The binder covers a broad surface on a Bacillota phosphoesterase: an exposed helix, the loops around it, and the edge of a β-sheet near the target's C-terminus. It is an 83-residue minibinder, with a short strand followed by two helices. All structures and outcomes here come from a structure prediction model rather than from measurement, and real binding may differ.

Target sequence: MKILIVSDTHRKNENYMKVLQKTGRLDLVIHLGDIEGSEYTIQEAAGCPVEMVAGNNDFFSNLPSEKTLQIGKYCVMITHGHHYYINMGSEMLKQEAIVQGADIVMYGHTHKPVIDISSQITAINPGSLSYPRQENRKPSYIIMELDAHGEAKFELNYID

Starting binder sequence: QASSFSLSLGSEAARQAREQLREENKPIYDAMRKLMEALQKEKDKLSGSGGSSSEASKAIEALQKAIMALMAAMNENSSQSSQ

Co-folded model of the target and the binder:
Amino acid sequence: MKILIVSDTHRKNENYMKVLQKTGRLDLVIHLGDIEGSEYTIQEAAGCPVEMVAGNNDFFSNLPSEKTLQIGKYCVMITHGHHYYINMGSEMLKQEAIVQGADIVMYGHTHKPVIDISSQITAINPGSLSYPRQENRKPSYIIMELDAHGEAKFELNYID
Amino acid sequence: QASSFSLSLGSEAARQAREQLREENKPIYDAMRKLMEALQKEKDKLSGSGGSSSEASKAIEALQKAIMALMAAMNENSSQSSQ
């Protein structure tokens, strides 16, 4: 099972298209928000199911602000993160995810990639495909794969 | 360059211990969450009022950051105490 995790495309979908060509077959795409009206473009290009949540810039969207997914044996909470003040730190979001019984929480909003595996919760942010804010300023995304034993592997990738 | 990380779920007993500890701290985390929300509502009112509110908005933001840091510190202490 191969999953593409992206966020914060802000209607600029050129890098999303490049990533889809590079990754090949996908079982699921997760978009963590700030889609800004390009929902149809993102869904149609994927060629597989797409889960989307609304970001802080997704005004008038019918997207949910938050979802819980079952991915293999993992309970996964997805949200953009702005309702949990993620720019100030991840602890409020992590505690909410733990209370909801999530094994993994996925968020965006900060435009900075994170893979934070701890004993209590795994927190994932793919960064932004359009407007990266981390020091190297490269657009980023995450590939999640389940191996033959159903264990998750996360790969942080950059676009040059 | 890609970085690869693997996740393995711990034992059921370890999971239950984590859940019990979180439940014991839940009233405090719920109170901090409500305070964060109240501060955000006040900050939004000040930002809508114009420039004279910028120092008050910065002060509210500093309080919100302090609450987030306190949540992180409580989690670290709880993890150490439970082990």

The binder's strand pairs with the backbone of the target's Ala152, Phe154 and Leu156, while its helices lie over the target's Tyr85 and the helix from Met88 to Val99. Each variant is built on the running best, initially the starting design, and compared with it. All replacements are in the binder.

What happens with Ala2→Trp, just before the strand, together with Gln40→Phe in the first helix? The pair is predicted to be very harmful. Ala2 originally rests against the target's Glu155 and Gln40 against its Tyr85, but the variant cannot be placed reliably on the target. Either large ring might crowd its surroundings, and this variant cannot tell them apart. The starting design remains the running best.

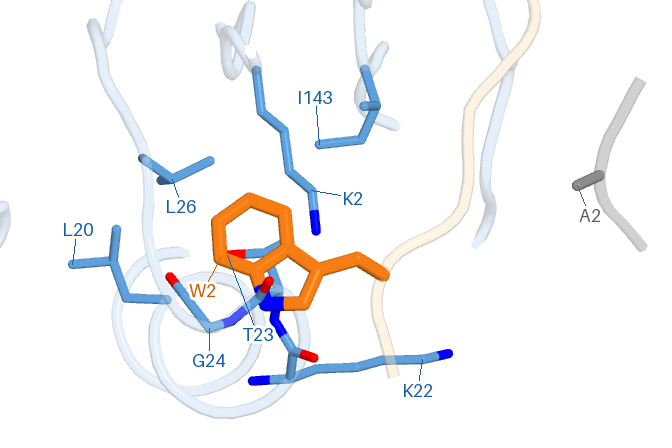
Ala2→Trp with the variant laid onto the earlier design's pose, showing the old side chain in gray, the new one in orange and target residues, including Lys22, Thr23 and Gly24, in blue. In every panel, a dashed line is a polar contact in that particular model; the text counts only contacts that most of the models share.

How does the binder fare with Phe5→Met in the strand and Met68→Phe in the second helix? This variant underperforms in silico and is dropped. In the running best, Phe5 lies against the target's Ile115 and pairs with the backbone of Phe154, while Met68 meets the target's Met88, Gly89, Glu91 and Met92. The variant's pose is too uncertain to show new contacts. One site trades a ring for a flexible chain and the other does the reverse, so neither can be blamed individually.

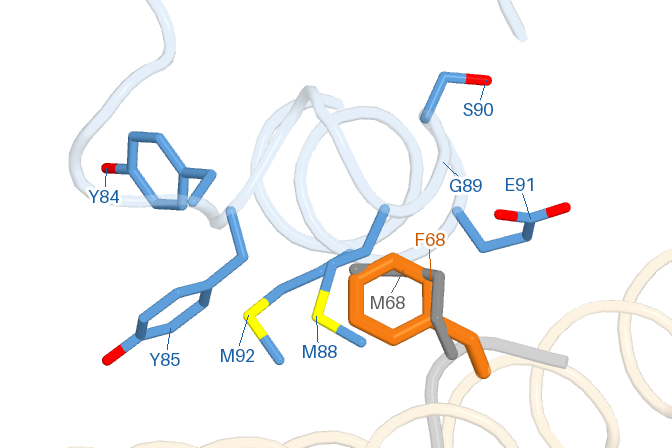
Met68→Phe, with the target's Tyr85, Met88, Gly89, Glu91 and Met92.

Does it matter if Arg18→His in the first helix is combined with Glu61→Ile in the second? The combination is predicted to be harmless, but brings no gain and is not kept. His18 preserves the arginine's contact with the target's Gln120 and also reaches Ser119. Ile61, like the glutamate before it, only grazes the target's Met88. Neither original charge seems essential, and a hydrophobic side chain probably adds little where it can bury so little surface.

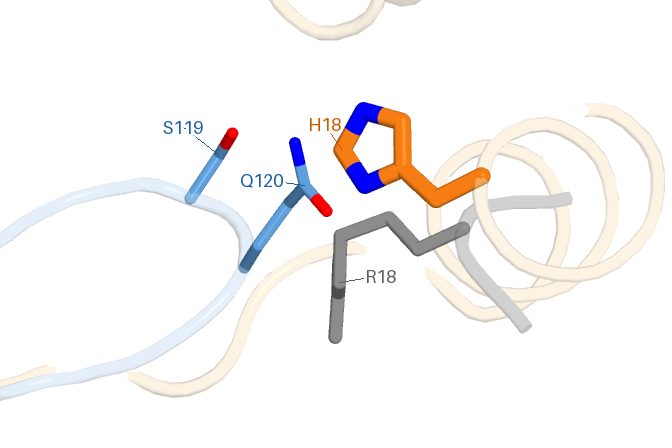
Arg18→His beside the target's Ser119 and Gln120.

What does Ala72→Lys do in the second helix? It leaves performance essentially unchanged in silico, so Ala72 stays. Both side chains rest against the target's Glu91. Although lysine brings a complementary charge, no salt bridge appears, and the binder's Asn75 loses its hydrogen bond to the target's Gln120. Opposite charges near each other do not guarantee a useful pairing.

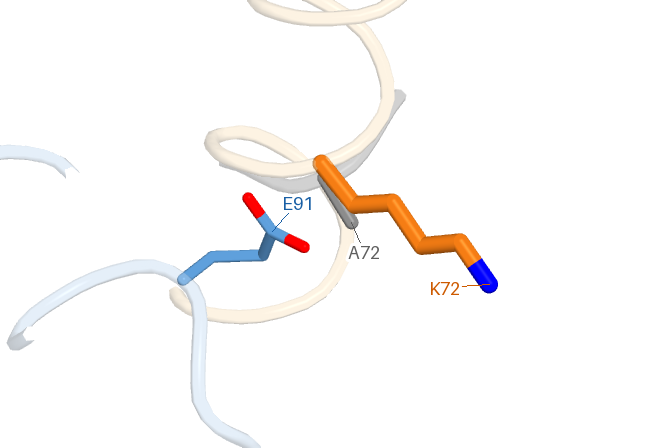
Ala72→Lys next to the target's Glu91.

What follows from Ala2→Val and Phe5→Leu, in and beside the strand? These replacements are predicted to be harmless, and the running best is unchanged. Val2 gives up the alanine's contact with the target's Glu155 and just brushes Leu156. Leu5 keeps the backbone hydrogen bond to the target's Phe154 and touches Ile117 as well as Ile115. A branched hydrocarbon apparently suits this isoleucine patch about as well as a ring does.

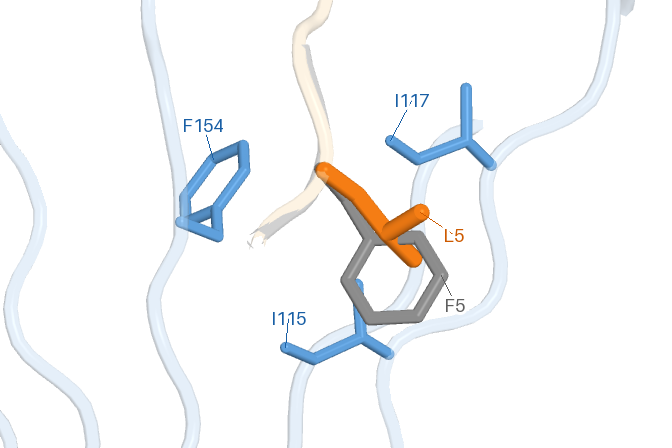
Phe5→Leu among the target's Ile115, Ile117 and Phe154.

What is the effect of Arg33→Glu in the first helix with Asn75→Val in the second? The pair is predicted to be harmful and is discarded. Arg33 normally lies on the target's Met92 and forms a salt bridge with Glu96, while Asn75 hydrogen-bonds to the target's Gln120. No dependable pose emerges for the variant. Glutamate could repel Glu96, and valine, whose branching next to the backbone suits helices poorly, could disturb the second helix. Either may account for the loss.

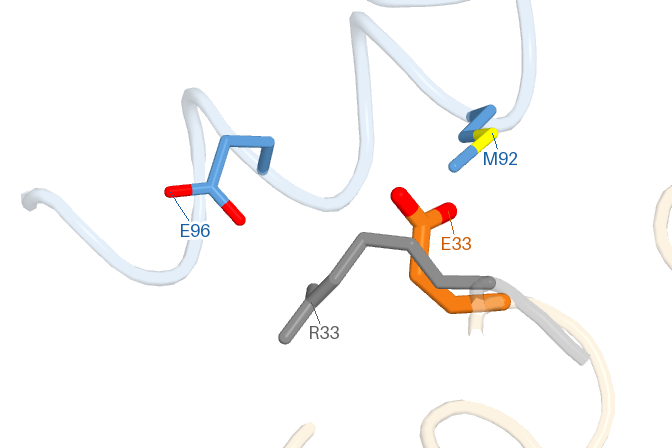
Arg33→Glu near the target's Met92 and Glu96, with the variant laid onto the earlier design's pose.

How does Met36→Trp, alone in the first helix, turn out? It underperforms badly in silico, and the methionine is retained. Met36 sits against the target's Tyr85 and Met92, whereas the tryptophan variant has no convincing placement. The site is hydrophobic, so a plausible inference is that the rigid double ring is too large for the space.

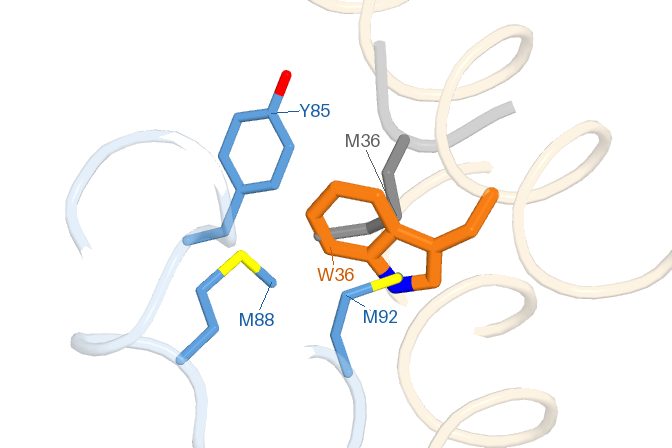
Met36→Trp with the target's Tyr85, Met88 and Met92.

What comes of Leu9→Lys in the loop after the strand, Arg18→Glu in the first helix and Lys65→Glu in the second? Together they are predicted to be harmful, and none is carried forward. Beforehand, Leu9 nestles against the target's Lys73, Tyr74 and Asp103, Arg18 touches its Gln120, and Lys65 touches its Met88. Afterward, the binder's position is unresolved. Putting a charge beside Lys73 in place of a hydrophobic contact may be costly, but the two charge reversals could also contribute.

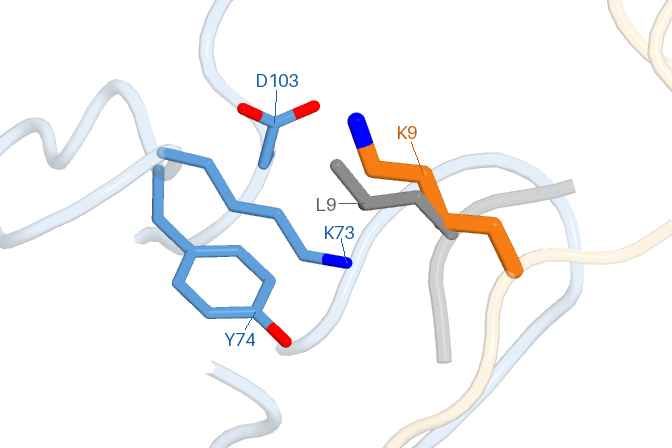
Leu9→Lys beside the target's Lys73, Tyr74 and Asp103.

Does Gln1→Asn at the binder's N-terminus change anything? It is predicted to be harmless and is not adopted. The glutamine skims the target's Leu156 and Tyr158, and the shorter asparagine skims these and Asn157. Such a conservative replacement at a loosely engaged end probably has little to gain or lose.

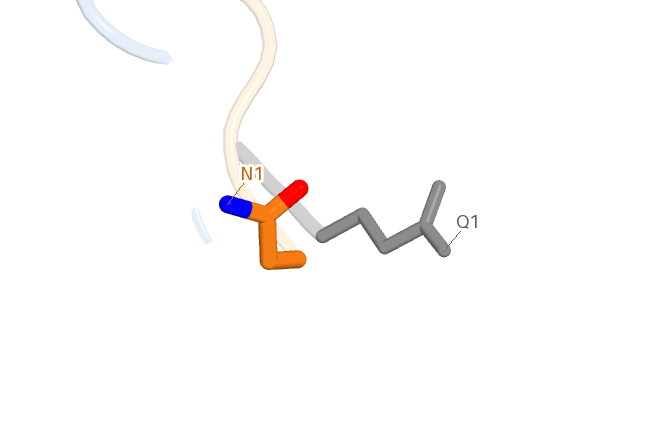
Gln1→Asn, with no target residue close enough to be drawn.

What if Gln1→Asn is joined by Arg33→His? This variant performs about as well as the running best in silico and does not displace it. Asn1 now hydrogen-bonds to the target's Asp160. His33 loses the salt bridge to the target's Glu96, but stays on Met92 and hydrogen-bonds to the backbone of His83. The binder's Glu37 also comes to rest on the target's Tyr85. The salt bridge thus looks dispensable, at least when other contacts can compensate.

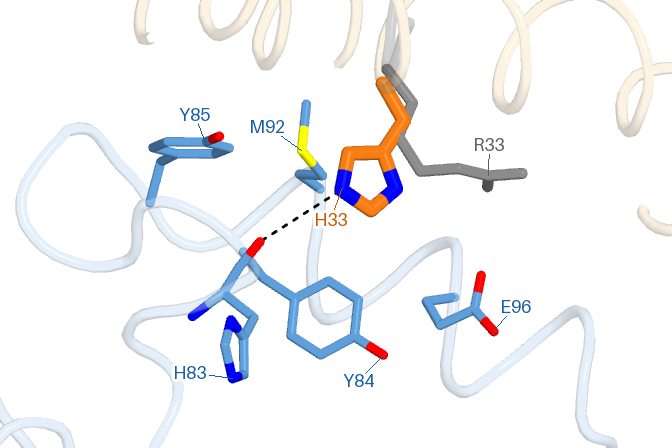
Arg33→His with the target's His83, Tyr84, Met92 and Glu96.

How does the first helix respond to Gln40→Pro? The replacement is predicted to be severely harmful, so Gln40 stays. The glutamine lies against the target's Tyr85, and with proline the model cannot settle on a bound arrangement. Proline lacks the backbone NH needed for helical hydrogen bonding, so it may distort the helix as well as remove that contact.

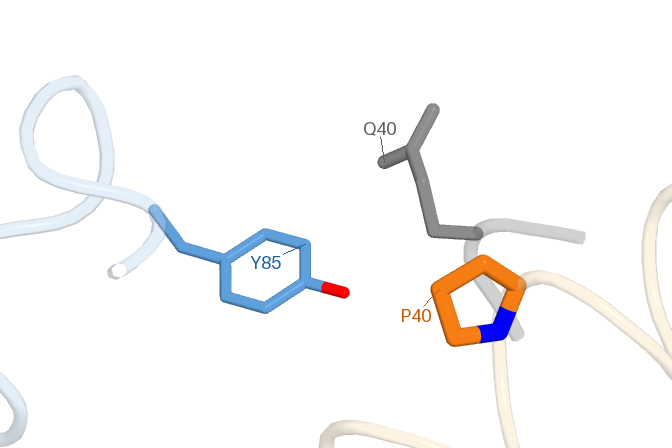
Gln40→Pro next to the target's Tyr85.

What results from Leu21→Ile and Met36→Phe, both in the first helix? The variant outperforms the starting design in silico and becomes the running best, with both replacements kept. Leu21 has no lasting contact with the target, and Ile21 only brushes its Gln120. Phe36 keeps the methionine's contacts with the target's Tyr85 and Met92 and adds Met88. Meanwhile, the binder's Met68 loses touch with Met88 and Glu91, and its Asn75 no longer hydrogen-bonds to Gln120. A single ring may fill a hydrophobic space that tryptophan overfills, although a contribution from Ile21 cannot be excluded.

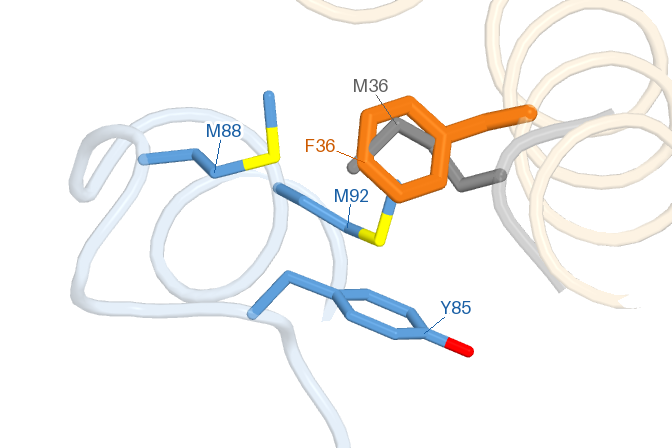
Met36→Phe among the target's Tyr85, Met88 and Met92.

How do Arg33→Ile and Asn75→Val perform on this background? They underperform by a wide margin in silico and are set aside. In the running best, Arg33 lies against the target's Tyr84 and Met92 and pairs with Glu96, while Asn75 only skims the target's Glu91, Gln95 and Gln120. The variant yields no trustworthy pose. Isoleucine cannot make the polar contacts available to arginine or histidine. However, both unfavorable variants at position 33 also carry Val75, so the valine could be responsible instead.

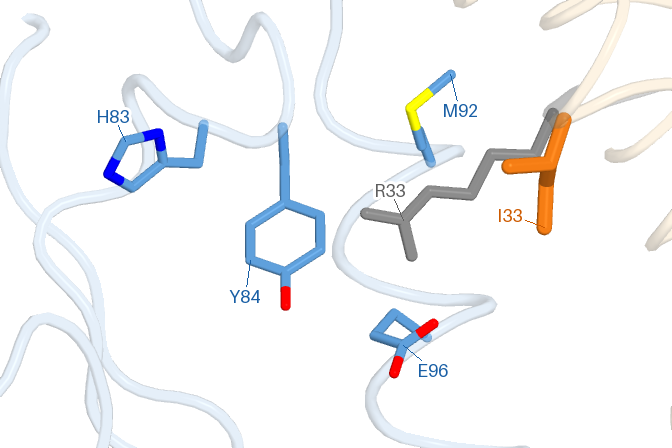
Arg33→Ile near the target's His83, Tyr84, Met92 and Glu96, with the variant laid onto the earlier design's pose.

What does Met68→Phe do as the only replacement? It is predicted to be very helpful, and this variant becomes the running best. Met68 at this stage rests only on the target's Met92, whereas Phe68 spreads across Met88, Gly89, Glu91 and Met92. The binder's Arg33 also gains a hydrogen bond to the backbone of the target's His83. Glycine has no side chain, which likely leaves room for a flat ring between the methionines. The earlier loss with Phe68 may therefore reflect the accompanying Phe5→Met, or the absence of Ile21 and Phe36.

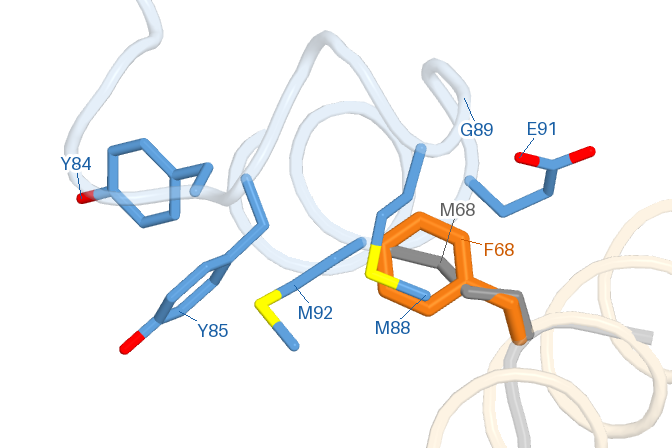
Met68→Phe with the target's Tyr84, Tyr85, Met88, Gly89, Glu91 and Met92.

What happens at the same position with Phe68→Leu? The variant underperforms sharply in silico, and Phe68 is retained. Leucine still touches the target's Met88 and Glu91 but loses Gly89 and Met92. The bond from the binder's Arg33 to the target's His83 backbone disappears, and a new backbone hydrogen bond from the binder's Met71 to the target's Gln95 evidently does not compensate. Hydrophobicity alone seems insufficient here, since both leucine and methionine cover less of this patch than the ring does on this background.

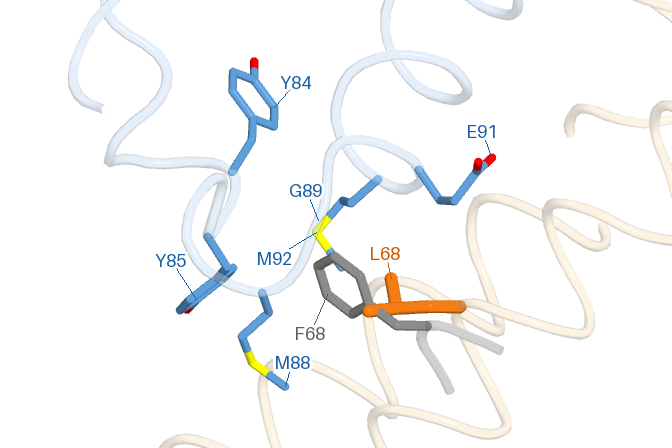
Phe68→Leu against the target's Met88, Gly89, Glu91 and Met92.

What is the outcome of Lys45→Arg in the first helix, with Asn75→Leu and Ser82→Leu in the second? The set is predicted to be helpful, and all three enter the running best. Neither lysine nor arginine at 45 engages the target steadily. Asn75 only grazes the target's Lys94, Gln95 and Ile98, while Leu75 settles against Glu91, Lys94 and Gln95 and hydrogen-bonds through its backbone to Gln120. Leu82 trades the serine's hydrogen bond to the target's Ser119 for close contact with Ser119 and Gln120. The binder's Met71 also gains a backbone hydrogen bond to Gln95. Leucine favors helices more than valine does and can cover the hydrocarbon parts of long polar side chains. That may explain the gain, though no single replacement is isolated.

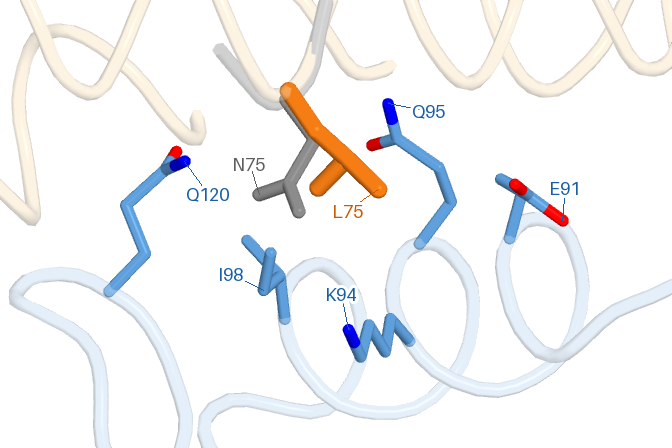
Asn75→Leu with the target's Glu91, Lys94, Gln95, Ile98 and Gln120.

What about Tyr29→Phe in the first helix and Ser78→Ala in the second, each removing a hydroxyl group? The pair is predicted to be strongly harmful and is not kept. Tyr29 lies along the target's Gln95, Glu96 and Val99 and hydrogen-bonds to Glu96, while Ser78 makes only glancing contact with the target's Gln120. The variant's placement is too doubtful to interpret. Losing the tyrosine's bond is the likelier cause, but the serine is not tested separately.

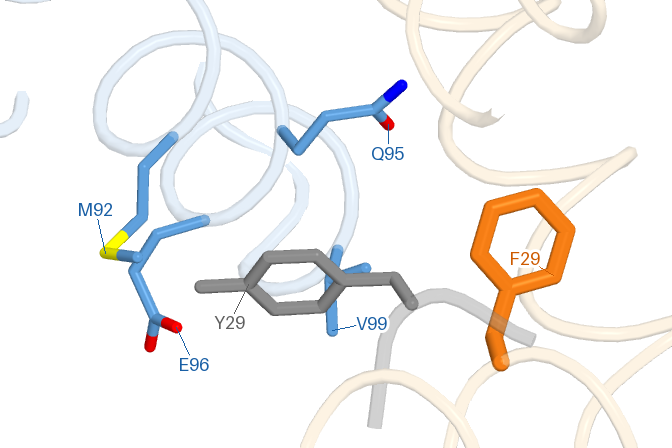
Tyr29→Phe near the target's Gln95, Glu96 and Val99, with the variant laid onto the earlier design's pose.

The best design overall carries Leu21→Ile, Met36→Phe, Lys45→Arg, Met68→Phe, Asn75→Leu and Ser82→Leu. It far outperforms the starting design in silico, and its interface is predicted with confidence.

Final binder sequence: QASSFSLSLGSEAARQAREQIREENKPIYDAMRKLFEALQKEKDRLSGSGGSSSEASKAIEALQKAIFALMAAMLENSSQSLQ

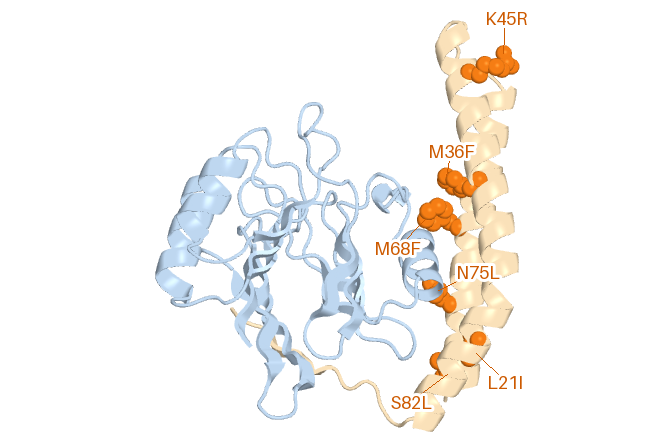
The whole final complex, with the target in pale blue, the binder in pale orange and the side chains that differ from the start as orange spheres.

For this target, the predictions favor phenylalanine at binder positions 36 and 68, covering the patch formed by the target's Tyr85, Met88, Gly89 and Met92. The evidence is most direct at 68. Around that patch, they favor polar groups that can hydrogen-bond: the binder's Tyr29 facing the target's Glu96, and arginine at 33, where histidine is also tolerated. Leucines at 75 and 82, introduced together, appear to suit the target's helix and its Ser119–Gln120 loop. At the sheet edge, the favored designs keep the backbone pairing, with phenylalanine or leucine at binder position 5 and with Leu7 and Leu9 against the target's Tyr74.

The predictions argue most clearly against tryptophan at 36, proline at 40 and leucine at 68. Valine at 75, glutamate or isoleucine at 33, lysine at 9 and phenylalanine at 29 also warrant caution, although each appears only alongside other replacements.